# A nanobody against a bacterial thymidylate kinase-like protein

A leucine on the face of a helix, ringed by aromatic and aliphatic side chains of the binder, marks this site on a bacterial thymidylate kinase-like domain-containing protein. Charged and polar loops lie nearby. Every structure and outcome here comes from a computed prediction of the interface, not from measurement.

Target: MRYSHVILEGKPTTGKTEVSNLLKIFFPSQIVVLPELTTVLVREHRLNILKHRNRLTDLLAEAVPRRSLEVAEILASRGDVTVFEESHMGVHWAYSKVLEDTYFLDHYDRVISKRLPEPDLFMRLDMPVELSVKRQVARATKDVEVSGQLISDMFENLNAWHAAQGHKNLLVVDTNRAPNLVIADIMQLLDLEYRGLEP

Starting nanobody: QVQLQESGGGLVQAGGSLRLSCAASGTISNFKYSGWYRQAPGKQREWVAGILDYGFTAYADFVKGRFTISRDNAKNTVFLQMNSLKPEDTAVYYCNRAKKPSQLRRRPWGKGTQVTVSS

Structure prediction before any mutation:
Amino acid sequence: MRYSHVILEGKPTTGKTEVSNLLKIFFPSQIVVLPELTTVLVREHRLNILKHRNRLTDLLAEAVPRRSLEVAEILASRGDVTVFEESHMGVHWAYSKVLEDTYFLDHYDRVISKRLPEPDLFMRLDMPVELSVKRQVARATKDVEVSGQLISDMFENLNAWHAAQGHKNLLVVDTNRAPNLVIADIMQLLDLEYRGLEP
Amino acid sequence: QVQLQESGGGLVQAGGSLRLSCAASGTISNFKYSGWYRQAPGKQREWVAGILDYGFTAYADFVKGRFTISRDNAKNTVFLQMNSLKPEDTAVYYCNRAKKPSQLRRRPWGKGTQVTVSS
């Protein structure tokens, strides 16, 4: 496999979950998808991601290192899979900058900044901000709705974050296309082989 | 290049203790991940414990507090202290270490060290 550890990122509703679900359906023996930590913690602890940010930060203190060991265990034990992570702490940092979440930002500076993942690839799923906002409205979900300006500001911060880290392993996949074309590009990029629907 | 060598196995009675070592030689010494694995005859290799370079540890459920993973950076070595050993702990034990997680799959497994627990 060309890439063993891939981290997905992108604007809200750019299809991260849809892409990861399709990959699990079509390549179940070749990929493992680990869900976004903040999503897991918010669901498990019944949090509101805007109102309970301090509690979320406290939970992340244990969840971040535990995820690091989980990834390492899978990569050491399963030579036959690519491990995907949905999102990462750089994205959460970028939002936290816009929201002026000083509690998280202090914890990040003291701890998380020294413990960031080193994947083979950051894969950015991309589409125009206007379409991302339109899709949020259409979803009618409990997820936090974000303005186009907040999304744009967050991505300026995320781009600066990648630059400050010296990352040269960021690759953009256009998701404003038919799903089969998106999956075909990812399949070729990751050297995946379609083997029919597996049990 | 790095080479990993497991040692410290042996024959021990149930309830006994052993301390396994994983020494790394070569030019690499800044491992971010270190882990212990085991394989019993006729079974698949399974993860036992892991440790990150800043000291965070995790263990497989079957360990139940009996094993402790630790590291000594000066000696470029990771250890597995195994207490309250049971016959089902009988296996060949392997270590793996890497600077980044994806490198773990690229290293060939070593010979391991045999642990045998008699009843």

Numbering runs sequentially along each chain, not by an antibody scheme. Mutations are always in the binder. Each mutant is built on and compared with the reference, the best design so far.

## CDR2 and the helix face

What is the expected effect of Y54A/F56P on binding? In CDR2, Tyr54 rests against target Pro65 and Arg115, while Phe56 covers target Glu62, Pro65, Arg66 and Leu69.

Result: It is expected to diminish binding greatly. Ala54 only grazes target Lys114 and Arg115, and Pro56 meets target Pro65 and Arg115. Lost aromatic packing is a likely cause, though the two mutations cannot be judged separately.

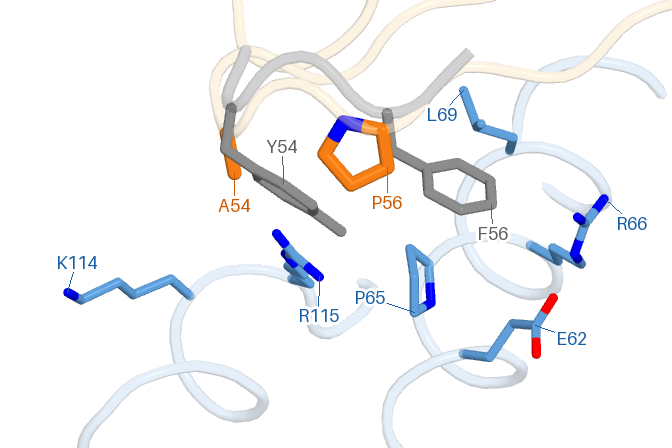
Y54A/F56P beside target Glu62, Pro65, Leu69 and Arg115, with old side chains gray, new ones orange and target residues blue. These views use one predicted model apiece and draw its polar contacts as dashes; only those that persist from model to model count as bonds in the text.

Does L52Y damage binding? Binder Leu52 sits against Pro65, Ser68 and Leu69 of the target helix.

Result: It does; predicted binding suffers badly. Tyr52 hydrogen-bonds to the backbone of target Ser68 and keeps Leu69, but leaves Pro65. The longer, rigid side chain probably fits this space less well.

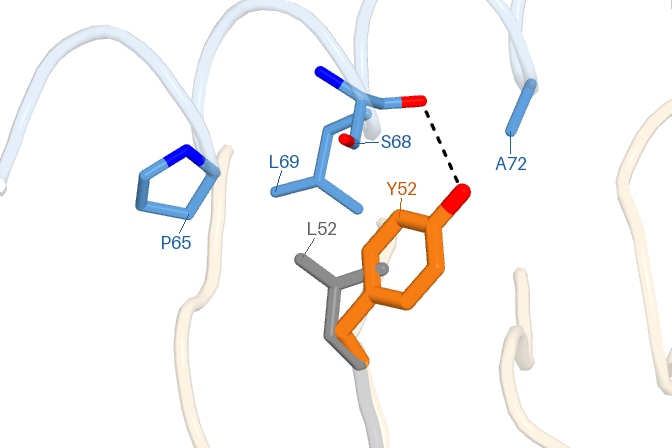
L52Y with target Pro65, Ser68 and Leu69.

## CDR3 and the target's loops

How is binding affected by S102T? In CDR3, Ser102 hydrogen-bonds to target Asp120.

Result: Hardly at all, in the prediction, so the reference stands. Thr102 touches target Ser4 and Asp120 without that bond, and binder Lys100 loses its salt bridge to Asp120. Polar links to this aspartate seem to add little.

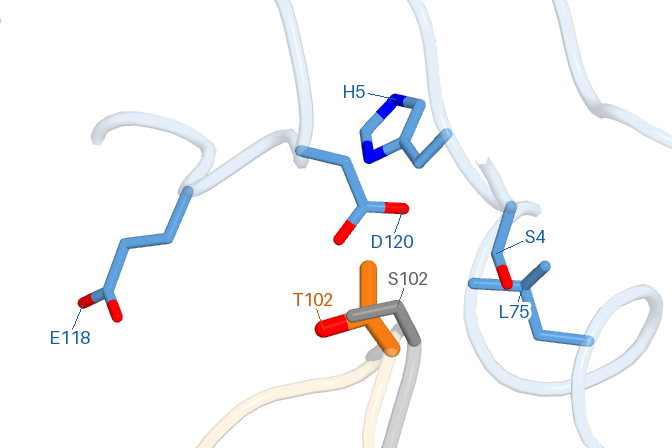
S102T with target Ser4 and Asp120.

What should K100G do to binding? It removes the CDR3 lysine that pairs with target Asp120.

Result: It is expected to have essentially no effect. Gly100 makes no lasting contact, and the neighbouring CDR3 contacts shift. The salt bridge appears dispensable, perhaps because water competes for both charges.

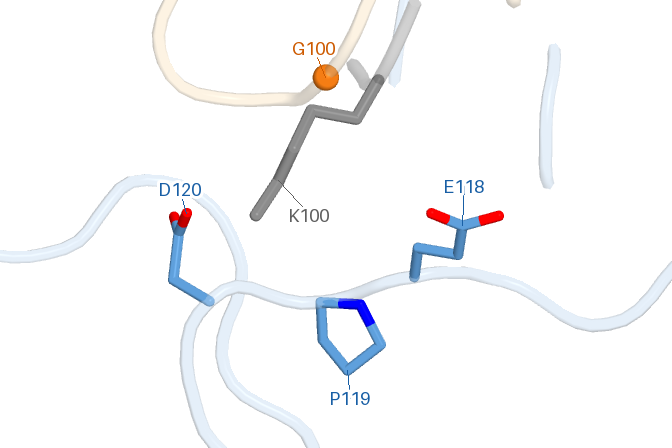
K100G with target Glu118, Pro119 and Asp120.

Does K32N/R105V harm binding? Lys32 in CDR1 forms a salt bridge with target Glu118. Arg105 in CDR3 lies against target Ser4, Leu75 and Gly79 and hydrogen-bonds to the backbone of Arg78, Gly79 and Val81.

Result: It doesn't; predicted binding is stable, and the starting design remains the reference. Asn32 has no steady partner, while Val105 still touches target Leu75 and Gly79. The lost polar bonds may matter little, or a new contact between binder Pro101 and target Pro117 may offset them.

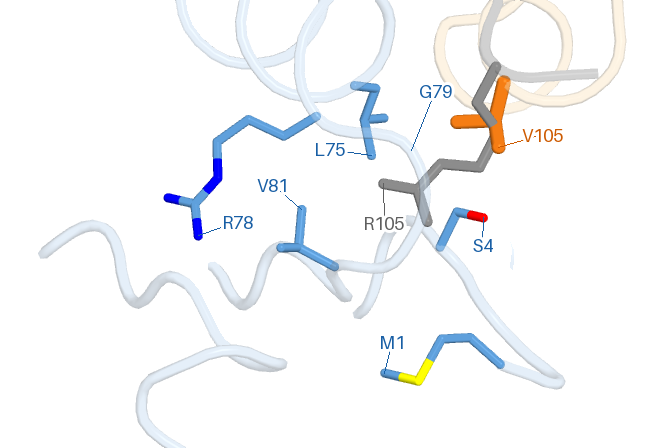
R105V with target Ser4, Leu75, Gly79 and Val81.

## Around target Arg115

How does binding respond to Y54N? The binder's tyrosine ring spans target Pro65 and Arg115.

Result: Very negatively, as modelled. Asn54 still reaches target Arg115 but not Pro65. A small neutral amide apparently cannot replace the ring's packing.

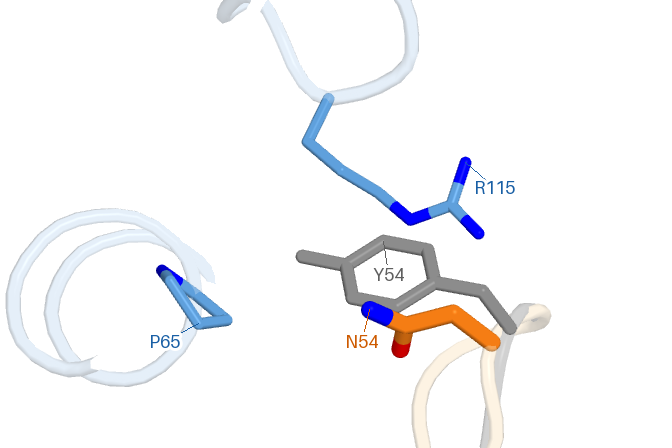
Y54N with target Pro65 and Arg115.

What is the expected effect of Y54D? It replaces the same ring over target Pro65 and Arg115.

Result: It is expected to enhance binding, and this mutant becomes the reference. Asp54 forms a salt bridge with target Arg115. Binder Leu52 and Lys32 also close on that arginine, and Lys32 trades its bridge to target Glu118 for a hydrogen bond to the Lys114 backbone. Aspartate and asparagine are nearly the same size, so charge is the likely difference between them.

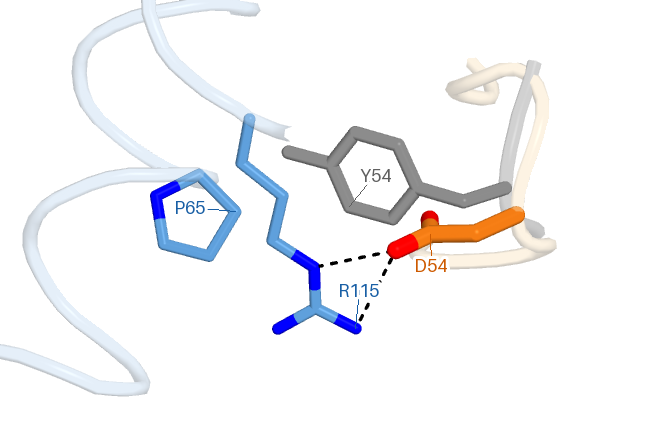
Y54D with target Pro65 and Arg115.

Does D54L damage binding? Binder Asp54 lies against target Arg115 and pairs with its charge.

Result: It does; computed binding suffers heavily. Leu54 touches the arginine but cannot form a salt bridge, and binder Leu52 and Phe56 lose contact with it. An aliphatic side chain seems to substitute for neither the charge nor the ring.

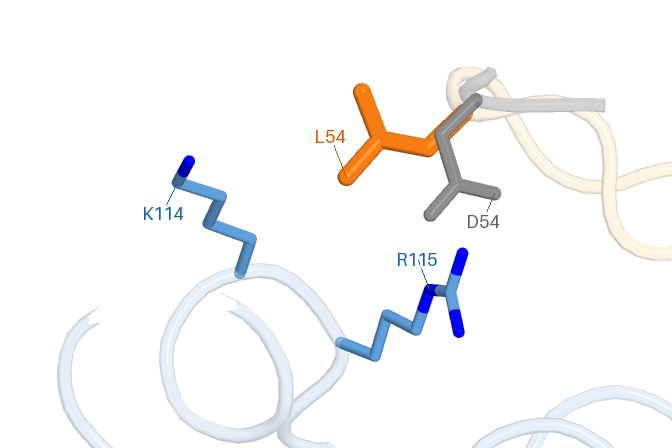
D54L with target Lys114 and Arg115.

How is binding affected by D54S/K100N? Binder Asp54 pairs with target Arg115, while binder Lys100 touches target Glu118 and pairs with Asp120.

Result: Negatively, by a large predicted margin. Ser54 meets target Arg115 without a salt bridge, and Asn100 hydrogen-bonds to target Glu118. Since K100G is tolerated, the missing aspartate is the likelier cause, though this mutant does not isolate it.

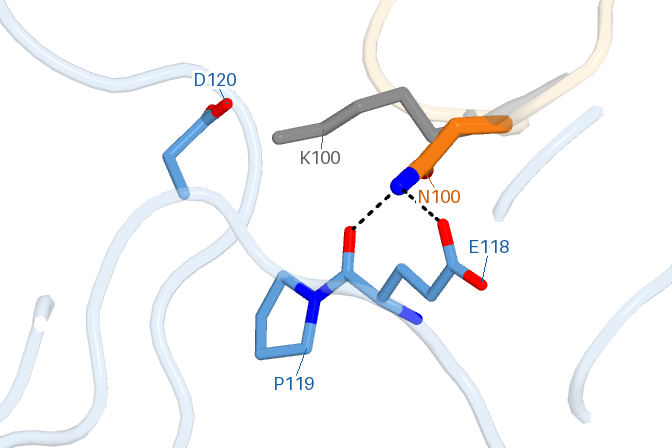
K100N with target Glu118, Pro119 and Asp120.

## Along the helix and its neighbouring loops

What should P101W do to binding? Pro101 in CDR3 nestles against target Val71 and Pro117.

Result: It is expected to diminish binding sharply. Trp101 keeps those contacts and adds target Ser68, Ala72 and Leu75, but binder Lys32 loses target Lys114 and Arg115, and binder Tyr33 loses Ser68. The bulky ring may gain its contacts by displacing CDR1.

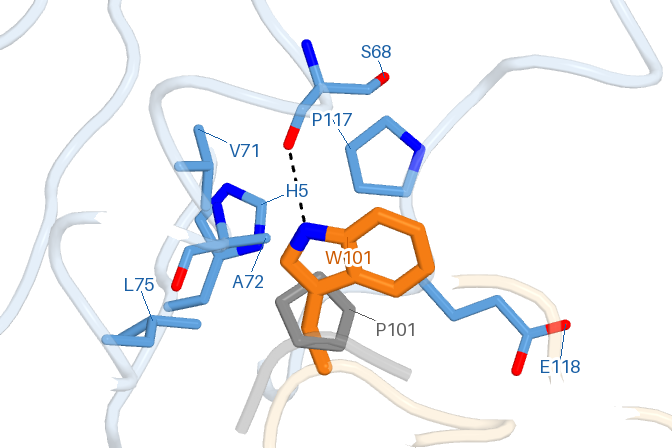
P101W with target Ser68, Val71, Ala72, Leu75 and Pro117.

Does L104V/R105K impair binding? Binder Leu104 covers target Ala72 and Ala76. Binder Arg105 touches target Leu75 and Gly79 and hydrogen-bonds to Ser4 and the backbone of Arg78 and Val81.

Result: It doesn't; modelled binding holds steady, and the reference is unchanged. Val104 reaches both alanines and target Leu75, while Lys105 bonds to the backbone of target Gly79 and Val81. These conservative replacements probably do much the same work as the originals.

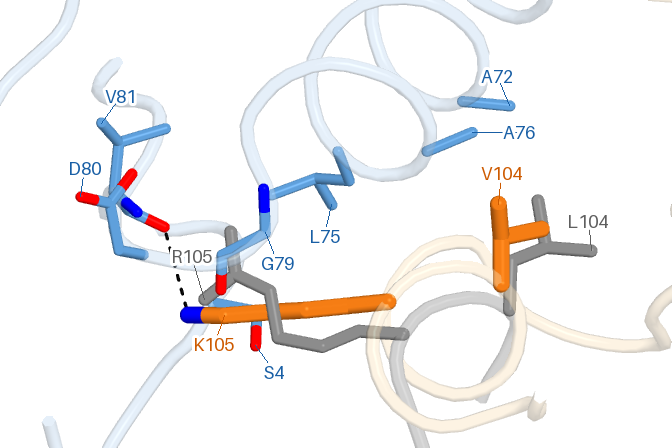
L104V/R105K with target Ala72, Leu75, Ala76, Gly79 and Val81.

How does binding respond to F56I/P101M? Binder Phe56 covers target Glu62, Pro65, Arg66, Leu69 and Arg115, and binder Pro101 meets target Val71 and Pro117.

Result: Very negatively, in the prediction. The nanobody cannot be placed reliably on the target, so no contacts explain the drop, and neither mutation can be singled out.

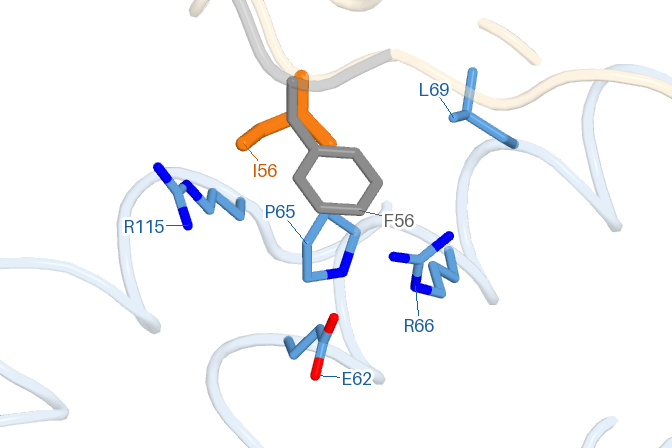
F56I with target Glu62, Pro65, Arg66, Leu69 and Arg115.

What is the expected effect of I51V? Ile51 in CDR2 only brushes target Leu69.

Result: Binding is expected to stay about the same. Val51 is just as peripheral, which suggests that the missing methyl group contributes little to the interface.

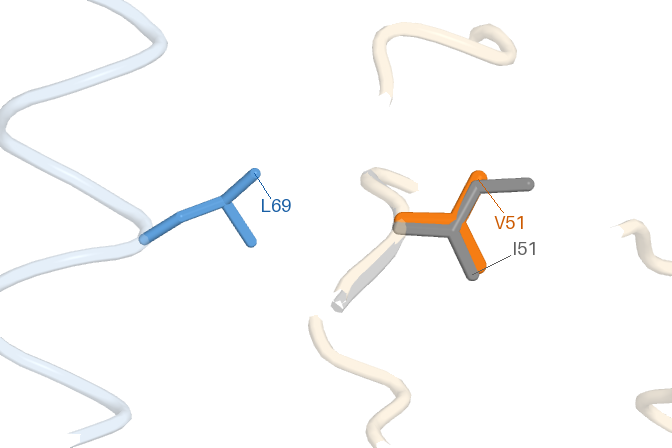
I51V with target Leu69.

Does F56Y harm binding? The binder's phenyl ring lies across target Glu62, Pro65, Arg66, Leu69 and Arg115.

Result: It doesn't; predicted binding is stable. Tyr56 preserves the packing and adds a hydrogen bond to target Glu62, suggesting that the ring matters more than the hydroxyl. The reference still carries only Y54D.

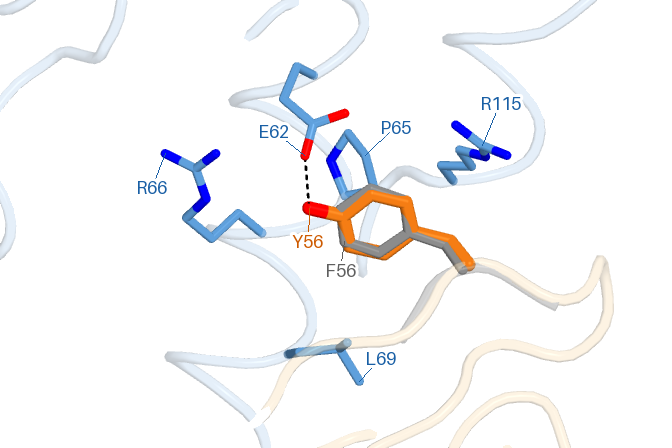
F56Y with target Glu62, Pro65, Arg66, Leu69 and Arg115.

How is binding affected by P101S/L104A? In CDR3, Pro101 touches target Val71 and Pro117, and Leu104 touches target Ala72 and Ala76.

Result: Positively, as computed, and both mutations join the reference. Ser101 keeps the proline's contacts and hydrogen-bonds to target His5 and Glu118. Ala104 retains only target Ala72, and binder Lys32 regains its salt bridge to Glu118. Serine offers a hydroxyl and a backbone NH that proline lacks, which may explain the gain, but neither mutation is tested alone.

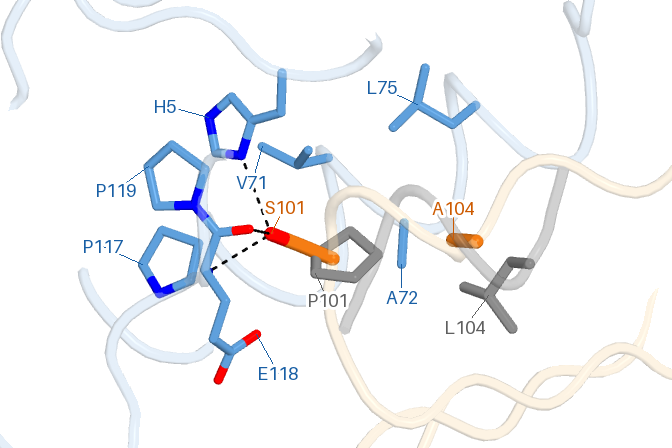
P101S/L104A with target His5, Val71, Ala72, Pro117 and Glu118.

What should G50R/L52V do to binding? In CDR2, Gly50 scarcely reaches target Leu69, while Leu52 sits against target Pro65, Leu69 and Arg115.

Result: It is expected to diminish binding greatly. The modelled complex is too uncertain to yield contacts. Crowding by the new arginine and lost leucine packing are both possible, but remain guesses.

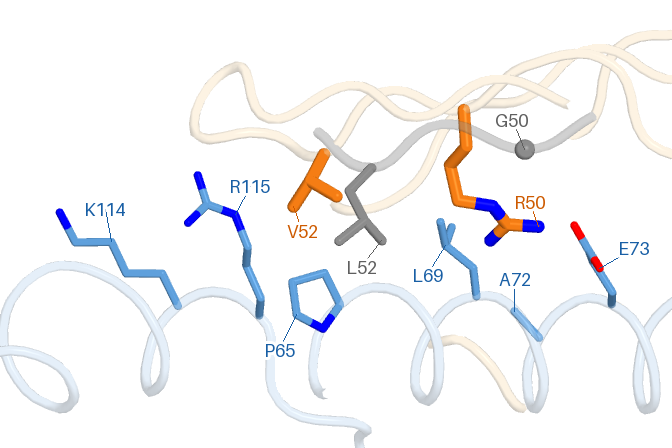
G50R/L52V with target Pro65, Leu69 and Arg115.

## The whole interface

The best design carries Y54D/P101S/L104A. It is predicted to bind far better than the starting nanobody, with a confidently modelled interface.

Final nanobody: QVQLQESGGGLVQAGGSLRLSCAASGTISNFKYSGWYRQAPGKQREWVAGILDDGFTAYADFVKGRFTISRDNAKNTVFLQMNSLKPEDTAVYYCNRAKKSSQARRRPWGKGTQVTVSS

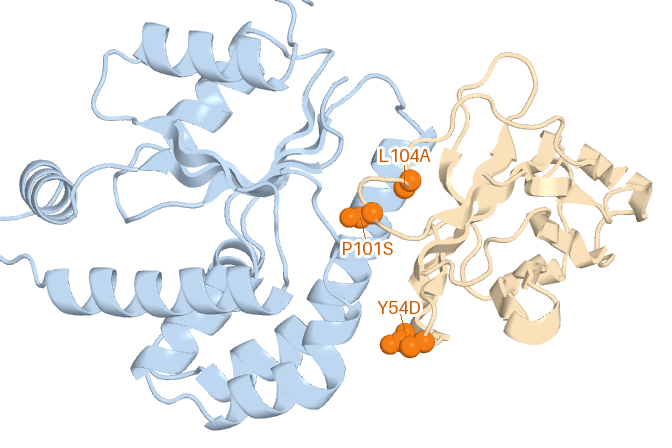
The final complex, with the target pale blue, the binder pale orange and the side chains changed by Y54D/P101S/L104A as orange spheres.

What does this target want from a binder? The predictions favor a CDR2 that covers target Pro65 and Leu69 and engages Arg115. That means leucine at binder position 52, phenylalanine or tyrosine at 56, and aspartate at 54, where tyrosine is second best. In CDR3 they favor small side chains, serine at 101 together with alanine at 104, with hydrogen bonds from the serine to target His5 and Glu118. Binder Tyr33 and framework Tyr37 and Trp47 also line the helix, but their importance is untested.

Binder positions 32, 51, 100, 102 and 105 each accept a replacement with little predicted change, even where polar bonds disappear. The predictions argue against bulky rings at 52 and 101, against asparagine or leucine at 54 and, less certainly because they come paired with other mutations, against arginine at 50 or a non-aromatic residue at 56.